Fitting a small helical binder to a type IV pilin

The site on this type IV pilin protein from Alkalimarinus sediminis posed a problem of mixed chemistry. Along a helix and the neighbouring loops and strands, aromatic rings and small nonpolar side chains lay among acids, amides and an arginine. A binder had to cover the greasy patches without stranding polar groups away from water.

The target sequence was: MAYPSYTSHVNKTYRADAQADLLAAAQAAERFYTANFTYSGFSLGTAATDEYVNWSPSDGSSAKKRYTLTVVTATANTYTLRAIPTGGQTGDGAIEVDADGSRRWNPANDSTAAAGQTYW

The starting binder, an 87-residue miniprotein, was: SAGRRQAIHMYEQLLQVIPAAILRDRLLQLIAEGKITRAQAKEFHASMVPIIDAIAKRGAQRQESHERVARRFRRVLAKRAKKLVAQ

The two are predicted to dock like this:
């Protein structure tokens, strides 16, 4: 296996952070579901009503984010959460997690992780 | 170490996802069949969350597969859902 370049290694590290943050956001969605018996209305952000932050790495400042976390859909019984690369992470591809456990990465598309791409 | 504990905690989080989906799908099915109300489903769901947490924690500590964790949860769910429907 070829040794990854510096940029590739940095992107991989931030992607791992975003995967962890997406899982934490998914757990927040499950807490919301337990309280409401619906995902409808689940939100990410910094407001008091938001269930998790909308950036990654979550342990850094939002000004230095490498991903924006977003709720793509949240219905009565489903959700899709997406991390969209930003700043230096641009071009690394979006990652997603669904309520059914599907976890996707599309390295060719920053805007969406189509089903059947790389799973994580 | 701190790194190992974090990795186990992340895997524990992953192991919760499929059991949570199984629970949700089963309760929706029971509602659709007219066997329980939404209020009963909400209360039952809340009672099952700690069980999912315990099964996922055990599975992560033992490095169990997602399939084995899901299978264990299905057994517990079947038993407890039967009691729910019977009341």
């Amino acid at each position: 296996m070829a040794y990854p370049s510096y940029t590739s290694h940095v992107n991989k590290t931030y992607r791992a952070d975003a995967q962890a943050d997406l899982l934490a956001a998914a757990q927040a969605a499950e807490r919301f579901y337990t309280a409401n018996f619906t995902y409808s209305g689940f939100s990410l952000g910094t407001a008091a009503t938001d269930e998790y932050v909308n950036w990654s790495p979550s342990d850094g400042s939002s000004a230095k984010k490498r991903y924006t976390l977003t709720v793509v859909t949240a219905t009565a019984n489903t959700y899709t959460l997406r991390a969209i690369p930003t700043g230096g992470q641009t071009g690394d591809g979006a990652i997603e997690v669904d309520a059914d456990g599907s976890r996707r990465w599309n390295p060719a598309n920053d805007s969406t992780a189509a089903a059947g791409q790389t799973y994580w | 170490s701190a790194g190992r504990r974090q990795a186990i905690h992340m895997y524990e989080q992953l192991l919760q996802v499929i059991p949570a989906a199984i629970l949700r799908d089963r309760l929706l099915q029971l509602i659709a069949e007219g066997k329980i109300t939404r209020a009963q489903a909400k209360e039952f769901h809340a009672s099952m969350v700690p069980i999912i947490d315990a099964i996922a924690k055990r599975g992560a500590q033992r490095q169990e597969s997602h399939e084995r964790v899901a299978r264990r949860f299905r057994r517990v769910l079947a038993k407890r859902a039967k009691k729910l429907v019977a009341q």

Every structure and outcome here came from a structural model, so the effects are plausible predictions that no experiment has checked.

At the start, the binder's first helix lay against the target's Ala20, Leu23 and Gln27, and its Arg24 reached the target's Glu30, Tyr33, Tyr39 and Asn77. Its second helix gathered around the target's Phe37. Each design was made from the best sequence so far, which I will call the parent sequence, and compared with it.

We began with lysine in place of Ala46, a residue on the binder's second helix that only grazed the target's Thr34. Predicted engagement of the target persisted essentially unchanged. The lysine also just brushed Thr34, so its extra length and charge apparently found little use, and the parent sequence stayed.

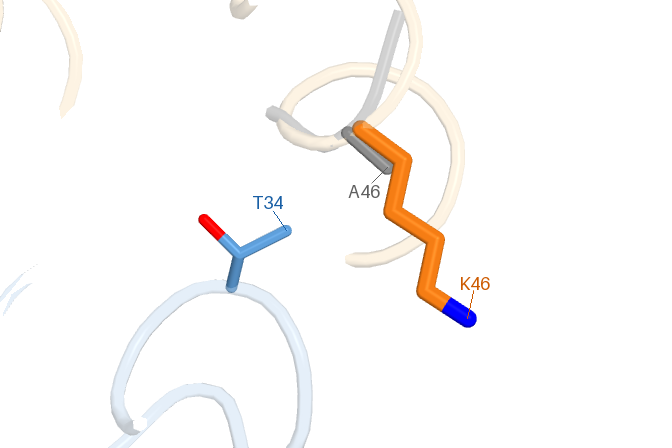
Lysine in place of Ala46 beside the target's Thr34, with the old side chain in gray, the new one in orange and the target in blue. The close-ups each come from a single predicted structure, whose polar contacts are dashed; the text follows the consensus of the predictions, so the two can differ.

Next came tyrosine in place of the binder's His45, whose ring rested against the target's Tyr33, Thr34 and Phe37. It seemed from the model that this variant bound less strongly than the parent sequence. It could not be placed reliably on the target, which left no contacts to interpret. The larger ring may have needed an adjustment that this binder did not provide. Histidine was kept.

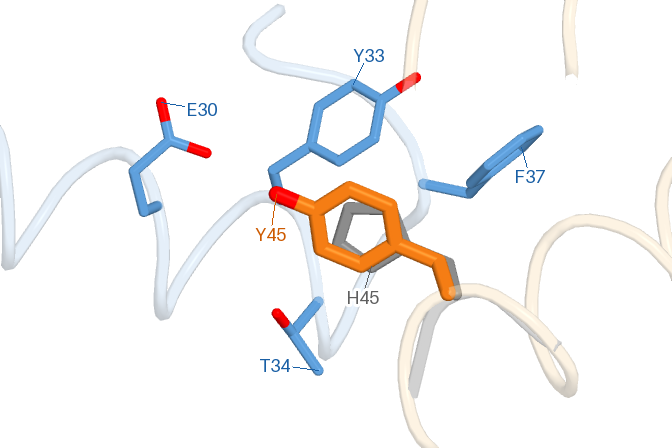
Tyrosine in place of His45, laid onto the earlier pose, with the target's Glu30, Tyr33, Thr34 and Phe37.

On the binder's first helix, we tried isoleucine in place of Val17, which sat against the target's Gly101. Predicted affinity, with the parent sequence as reference, increased greatly. Isoleucine still met Gly101, while the binder's Met10 gained contact with the target's Gln19 and its Leu27 eased away from Phe37. Glycine has no side chain, so a neighbour can approach the backbone closely, and one more carbon probably filled that space better. This became the parent sequence.

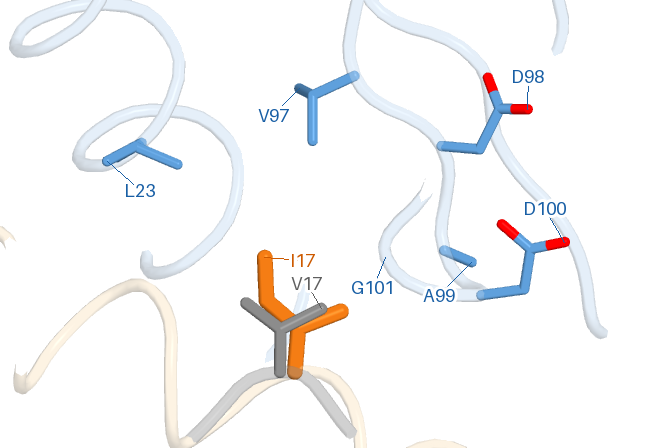
Isoleucine in place of Val17, with the target's Leu23 and the stretch from Val97 to Gly101.

On this background came tyrosine in place of His45, the binder residue still nestled against the target's Tyr33, Thr34 and Phe37. The model's call was that binding was sharply down. Again no trustworthy pose emerged, so Ile17 had evidently not been enough to accommodate the swap, and it was dropped.

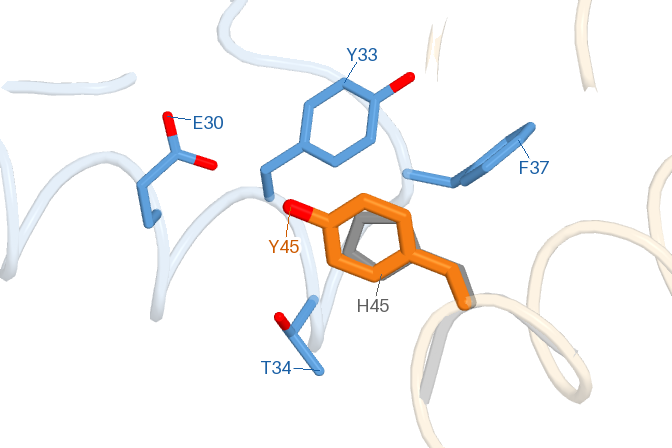
Tyrosine in place of His45, overlaid on the earlier pose near the target's Glu30, Tyr33, Thr34 and Phe37.

The next design combined phenylalanine in place of Met10, tyrosine in place of Gln13 and glutamate in place of Arg38. Met10 had touched the target's Gln19, Leu23 and Trp120, Gln13 its Leu23 and Gln27, and Arg38 its Phe37. Together these swaps yielded a predicted looser binder than the parent sequence.

The pose shifted. Phe10 met the target's Leu23 and Arg103, Tyr13 met Leu23, Ala26 and Gln27, and Glu38 hardly reached Phe37. The binder's Leu14 moved from Leu23 and Arg103 to Gly101, which Ile17 left. The rigid rings may have displaced the first helix, and glutamate is a poorer partner than arginine for an aromatic face, but no single swap could be blamed. None was kept.

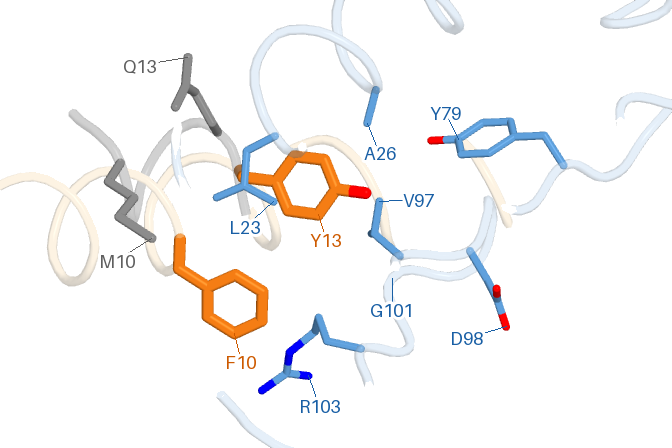
Tyrosine in place of Gln13 and phenylalanine in place of Met10, with target residues including Leu23, Ala26, Gly101 and Arg103.

Another design carried phenylalanine in place of Ala21, methionine in place of Leu27 and leucine in place of Arg38. Ala21 had lightly touched the target's Ala99 and Asp100, Leu27 had skimmed its Phe37, and Arg38 had lain against that ring. Under these swaps, modelled binding was much worse.

Phe21 pressed on Asp100, Met27 had no lasting contact, and Leu38 stayed on Phe37. The binder's Gln16 gained packing against the target's Gln27, but Ile17 lost Gly101. A bulky ring against an acidic loop could have propped the helix away, though the swaps were not tested separately. The parent sequence stood.

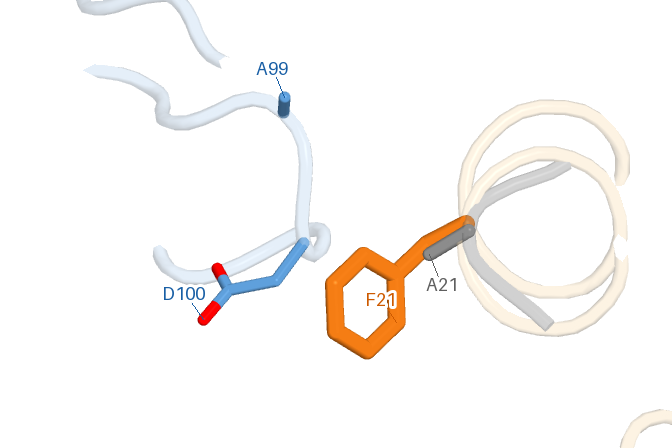
Phenylalanine in place of Ala21 beside the target's Ala99 and Asp100.

Then came alanine in place of Ile22, a first-helix residue with no regular contact with the target. Predicted engagement waned markedly. Alanine made no contact either, yet the binder's Ile17 lost the target's Gly101, and its Lys42 lost a hydrogen bond to the backbone of the target's Ala35. Since both helices were affected, I would infer that Ile22 helped hold the binder's own shape. Isoleucine stayed.

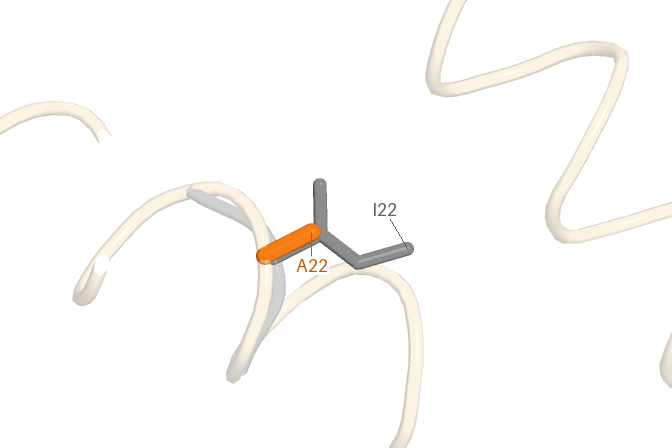
Alanine in place of Ile22, with the old binder laid onto the new pose and no target residue close enough to draw.

We returned to lysine in place of Ala46, at the fringe of the target's Thr34. This variant seemed, in the model, to bind about as strongly as the parent sequence. The binder's Val49 picked up contact with Thr34, but the lysine itself remained marginal and was not adopted.

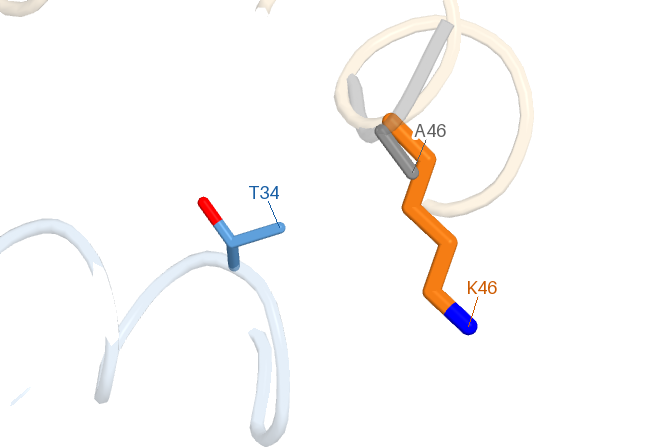
Lysine in place of Ala46 next to the target's Thr34.

On the binder's third helix, we tried glutamate in place of His66, which made only glancing contact with the target's Arg103. Computed affinity increased over that of the parent sequence. Glutamate formed a salt bridge with Arg103, the likely source of the gain, since a carboxylate complements arginine's positive charge as a mostly neutral histidine cannot. The first helix also resettled: Gln13 gained a backbone hydrogen bond to the target's Gln27, Gln16 packed against that residue, and Ile17 moved from Gly101 to Ala26. The new parent sequence carried both Ile17 and Glu66.

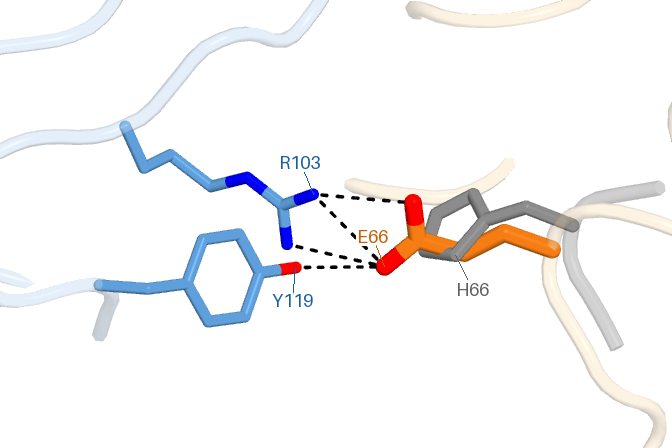
Glutamate in place of His66, with the target's Arg103 and Tyr119.

Into that sequence went lysine in place of Ala46, still only just within reach of the target's Thr34. The prediction was that binding was flat. This time the lysine did lie against Thr34, but a flexible chain at the rim presumably added little. Alanine remained.

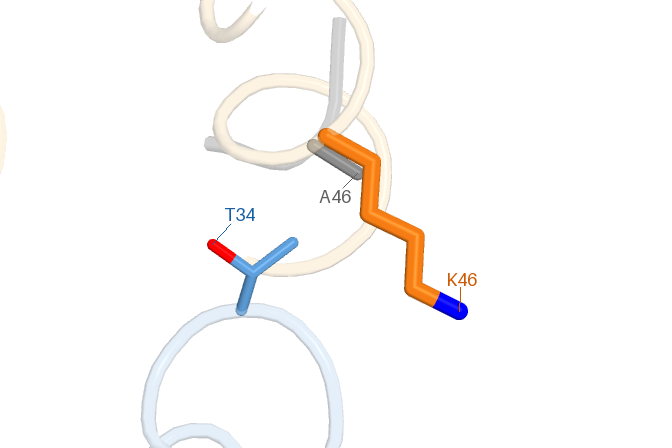
Lysine in place of Ala46, shown with the target's Thr34.

We also revisited tyrosine in place of His45, where the binder's histidine touched the target's Tyr33, Thr34 and Phe37. Applied to this binder, the swap yielded a far looser predicted complex. The model found no dependable placement, so there were no contacts to explain the loss, and the parent sequence was retained.

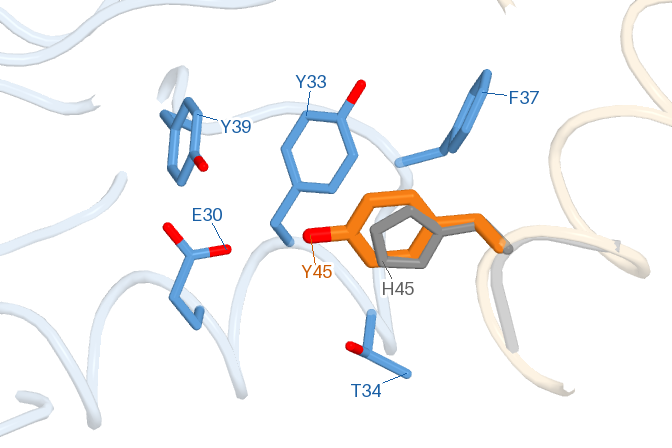
Tyrosine in place of His45, set on the earlier pose among the target's Glu30, Tyr33, Thr34, Phe37 and Tyr39.

The following design had valine in place of Ile17, lysine in place of Ala46 and asparagine in place of Glu66. Ile17 had rested on the target's Ala26, Ala46 had brushed its Thr34, and Glu66 had paired with its Arg103. Under this combination, computed binding was far worse.

Val17 sat on Gly101, Lys46 lay on Thr34, and Asn66 scarcely reached Arg103. Because lysine alone had been neutral, the loss probably came from shrinking residue 17 and removing the charge at 66, in unknown shares. The design was set aside.

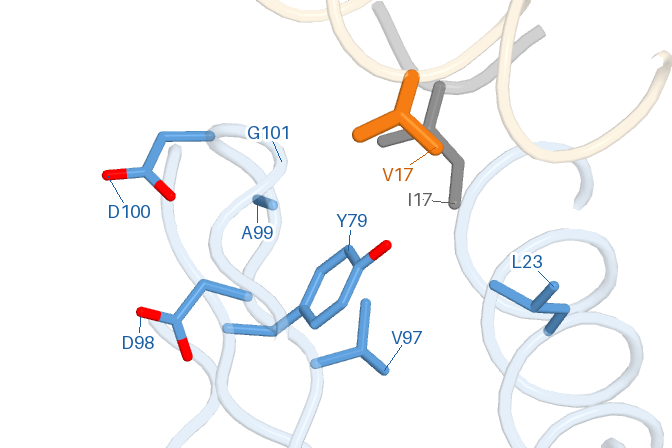
Valine in place of Ile17, with the target's Leu23, Tyr79 and Val97 through Gly101.

Next we combined arginine in place of Gln6, tyrosine in place of His45 and lysine in place of Ala46. Gln6, early in the first helix, had no stable partner on the target, while His45 lay on the target's Tyr33, Thr34 and Phe37 and Ala46 grazed Thr34. Modelled engagement fell steeply, and no credible pose was found. This resembled the result with tyrosine alone, making it the likeliest cause. Nothing was carried forward.

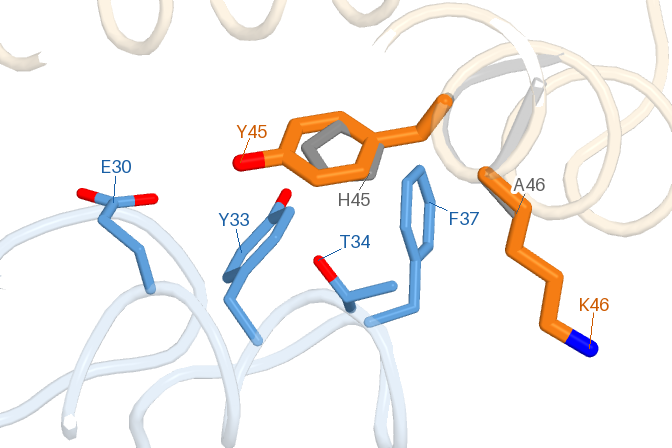
Tyrosine in place of His45 and lysine in place of Ala46, laid onto the earlier pose with the target's Glu30, Tyr33, Thr34 and Phe37.

We then tried arginine in place of Lys57, a second-helix residue that stood clear of the target. The variant appeared in the model to bind about as well as the parent sequence. Arginine stood clear too, and trading one positive side chain for another away from the interface probably changed little. Lysine was kept.

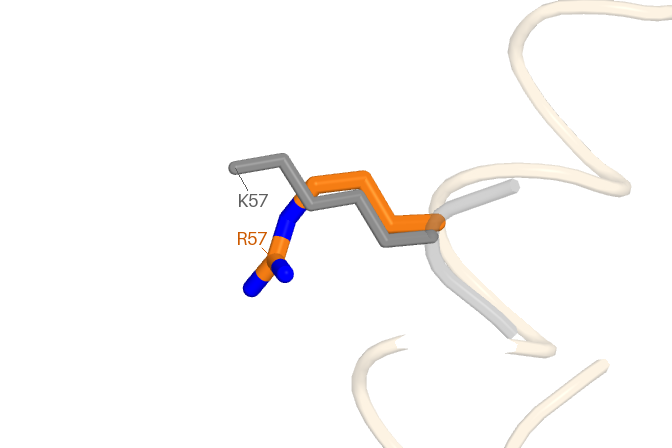
Arginine in place of Lys57, with no target residue near enough to draw.

Another design had only arginine in place of Gln6, which had made no consistent target contact. Predicted affinity was maintained at about the level of the parent sequence. Arg6 formed a salt bridge with the target's Asp17, while the binder's Val49 lost contact with Thr34. That loss may have offset the gain, or water may have screened an exposed charge pair. The parent sequence did not change.

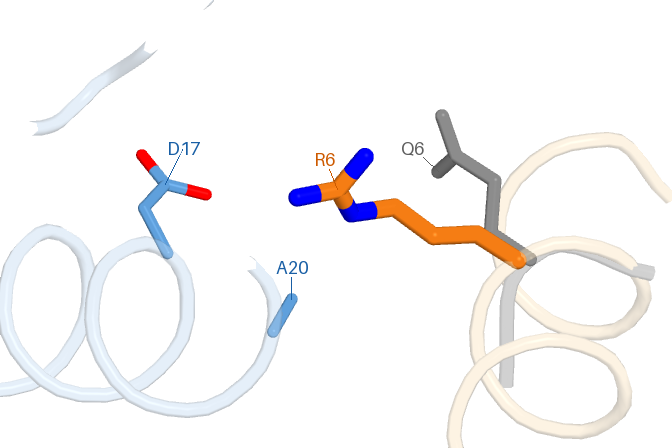
Arginine in place of Gln6 near the target's Asp17 and Ala20.

Then came glutamine in place of Glu33, tyrosine in place of His45 and lysine in place of Ala46. The binder's Glu33 had no settled target contact, His45 leaned on the target's Tyr33, Thr34 and Phe37, and Ala46 skirted Thr34. The computed verdict was that binding was far down. Once more the placement was too uncertain to read. Removing the charge at 33 had apparently not offset the tyrosine, and all three swaps were discarded.

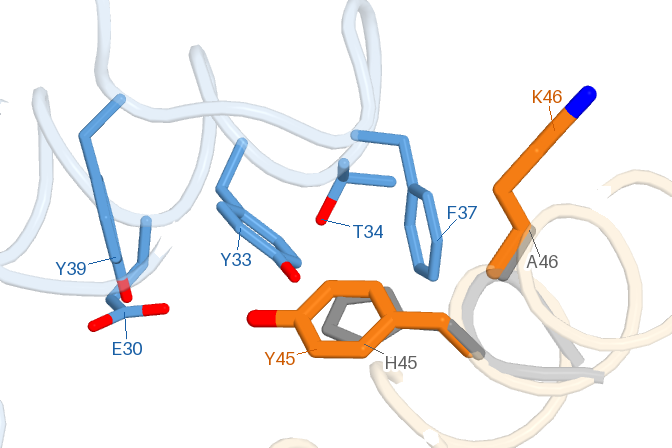
Tyrosine in place of His45 and lysine in place of Ala46, superimposed on the earlier pose with the target's Glu30, Tyr33, Thr34, Phe37 and Tyr39.

We next combined arginine in place of Gln6, leucine in place of Pro19 and tyrosine in place of His45. Neither Gln6 nor Pro19 had held on to the target, while His45 sat against its Tyr33, Thr34 and Phe37. These swaps yielded a predicted tighter binder than the parent sequence, and all were kept.

Tyr45 retained histidine's packing partners and added a hydrogen bond to the target's Glu30. Arg6 paired with the target's Asp17 and hydrogen-bonded to the backbone of Ala16. The binder's Leu14 gained Gly101, and its Val49 left Thr34. Leu19 stayed off the target, but proline lacks the backbone hydrogen that a helix uses, so replacing it may have let the first helix settle and accommodate the tyrosine. Every earlier tyrosine design had contained Pro19. Still, leucine was never tried alone, so the credit belonged to the combination.

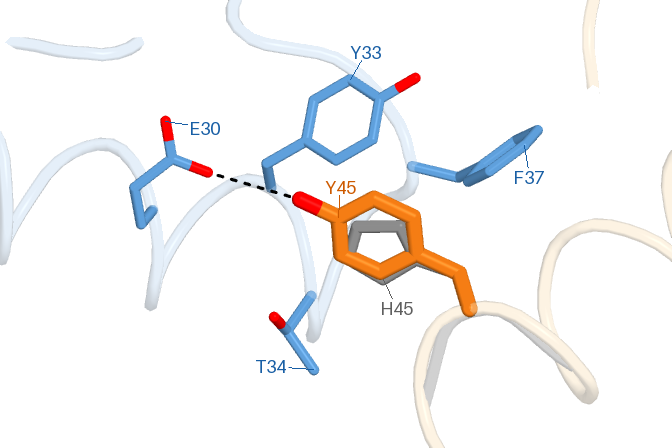
Tyrosine in place of His45, with the target's Glu30, Tyr33, Thr34 and Phe37.

That design was the best overall, with a confidently modelled interface and far better predicted binding than the start. It carried Arg6, Ile17, Leu19, Tyr45 and Glu66, and its sequence was: SAGRRRAIHMYEQLLQIILAAILRDRLLQLIAEGKITRAQAKEFYASMVPIIDAIAKRGAQRQESEERVARRFRRVLAKRAKKLVAQ

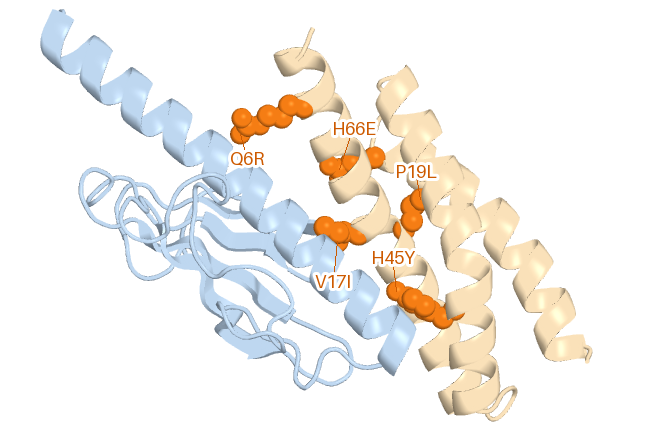
The whole final complex, with the target in pale blue, the binder in pale orange and the side chains that differ from the start as orange spheres.

So what did this target want? The predictions favored an aliphatic face on the binder's first helix, with Met10, Leu14 and especially isoleucine at 17 covering the region around the target's Leu23, Ala26 and Gly101, and with Gln13 and Gln16 meeting its Gln27. They favored an acid at 66 opposite the target's Arg103. The binder's Arg24, never varied, hydrogen-bonded to the target's Tyr39 and the backbone of Asn77 and Ala99, while its Arg38, Ala41 and Lys42 surrounded the target's Phe37. At 45, they favored tyrosine only in the company of Leu19 and Arg6, and histidine in the other backgrounds tried.

The predictions argued against trimming Ile22 or losing Ile17 and Glu66 together and, less certainly, against combinations that put aromatic rings at 10, 13 or 21 and removed Arg38. Lysine at 46, or arginine at 6 or 57, offered little alone. Above all, they favored judging a side chain together with the helices that hold it, including residues that never touch the target.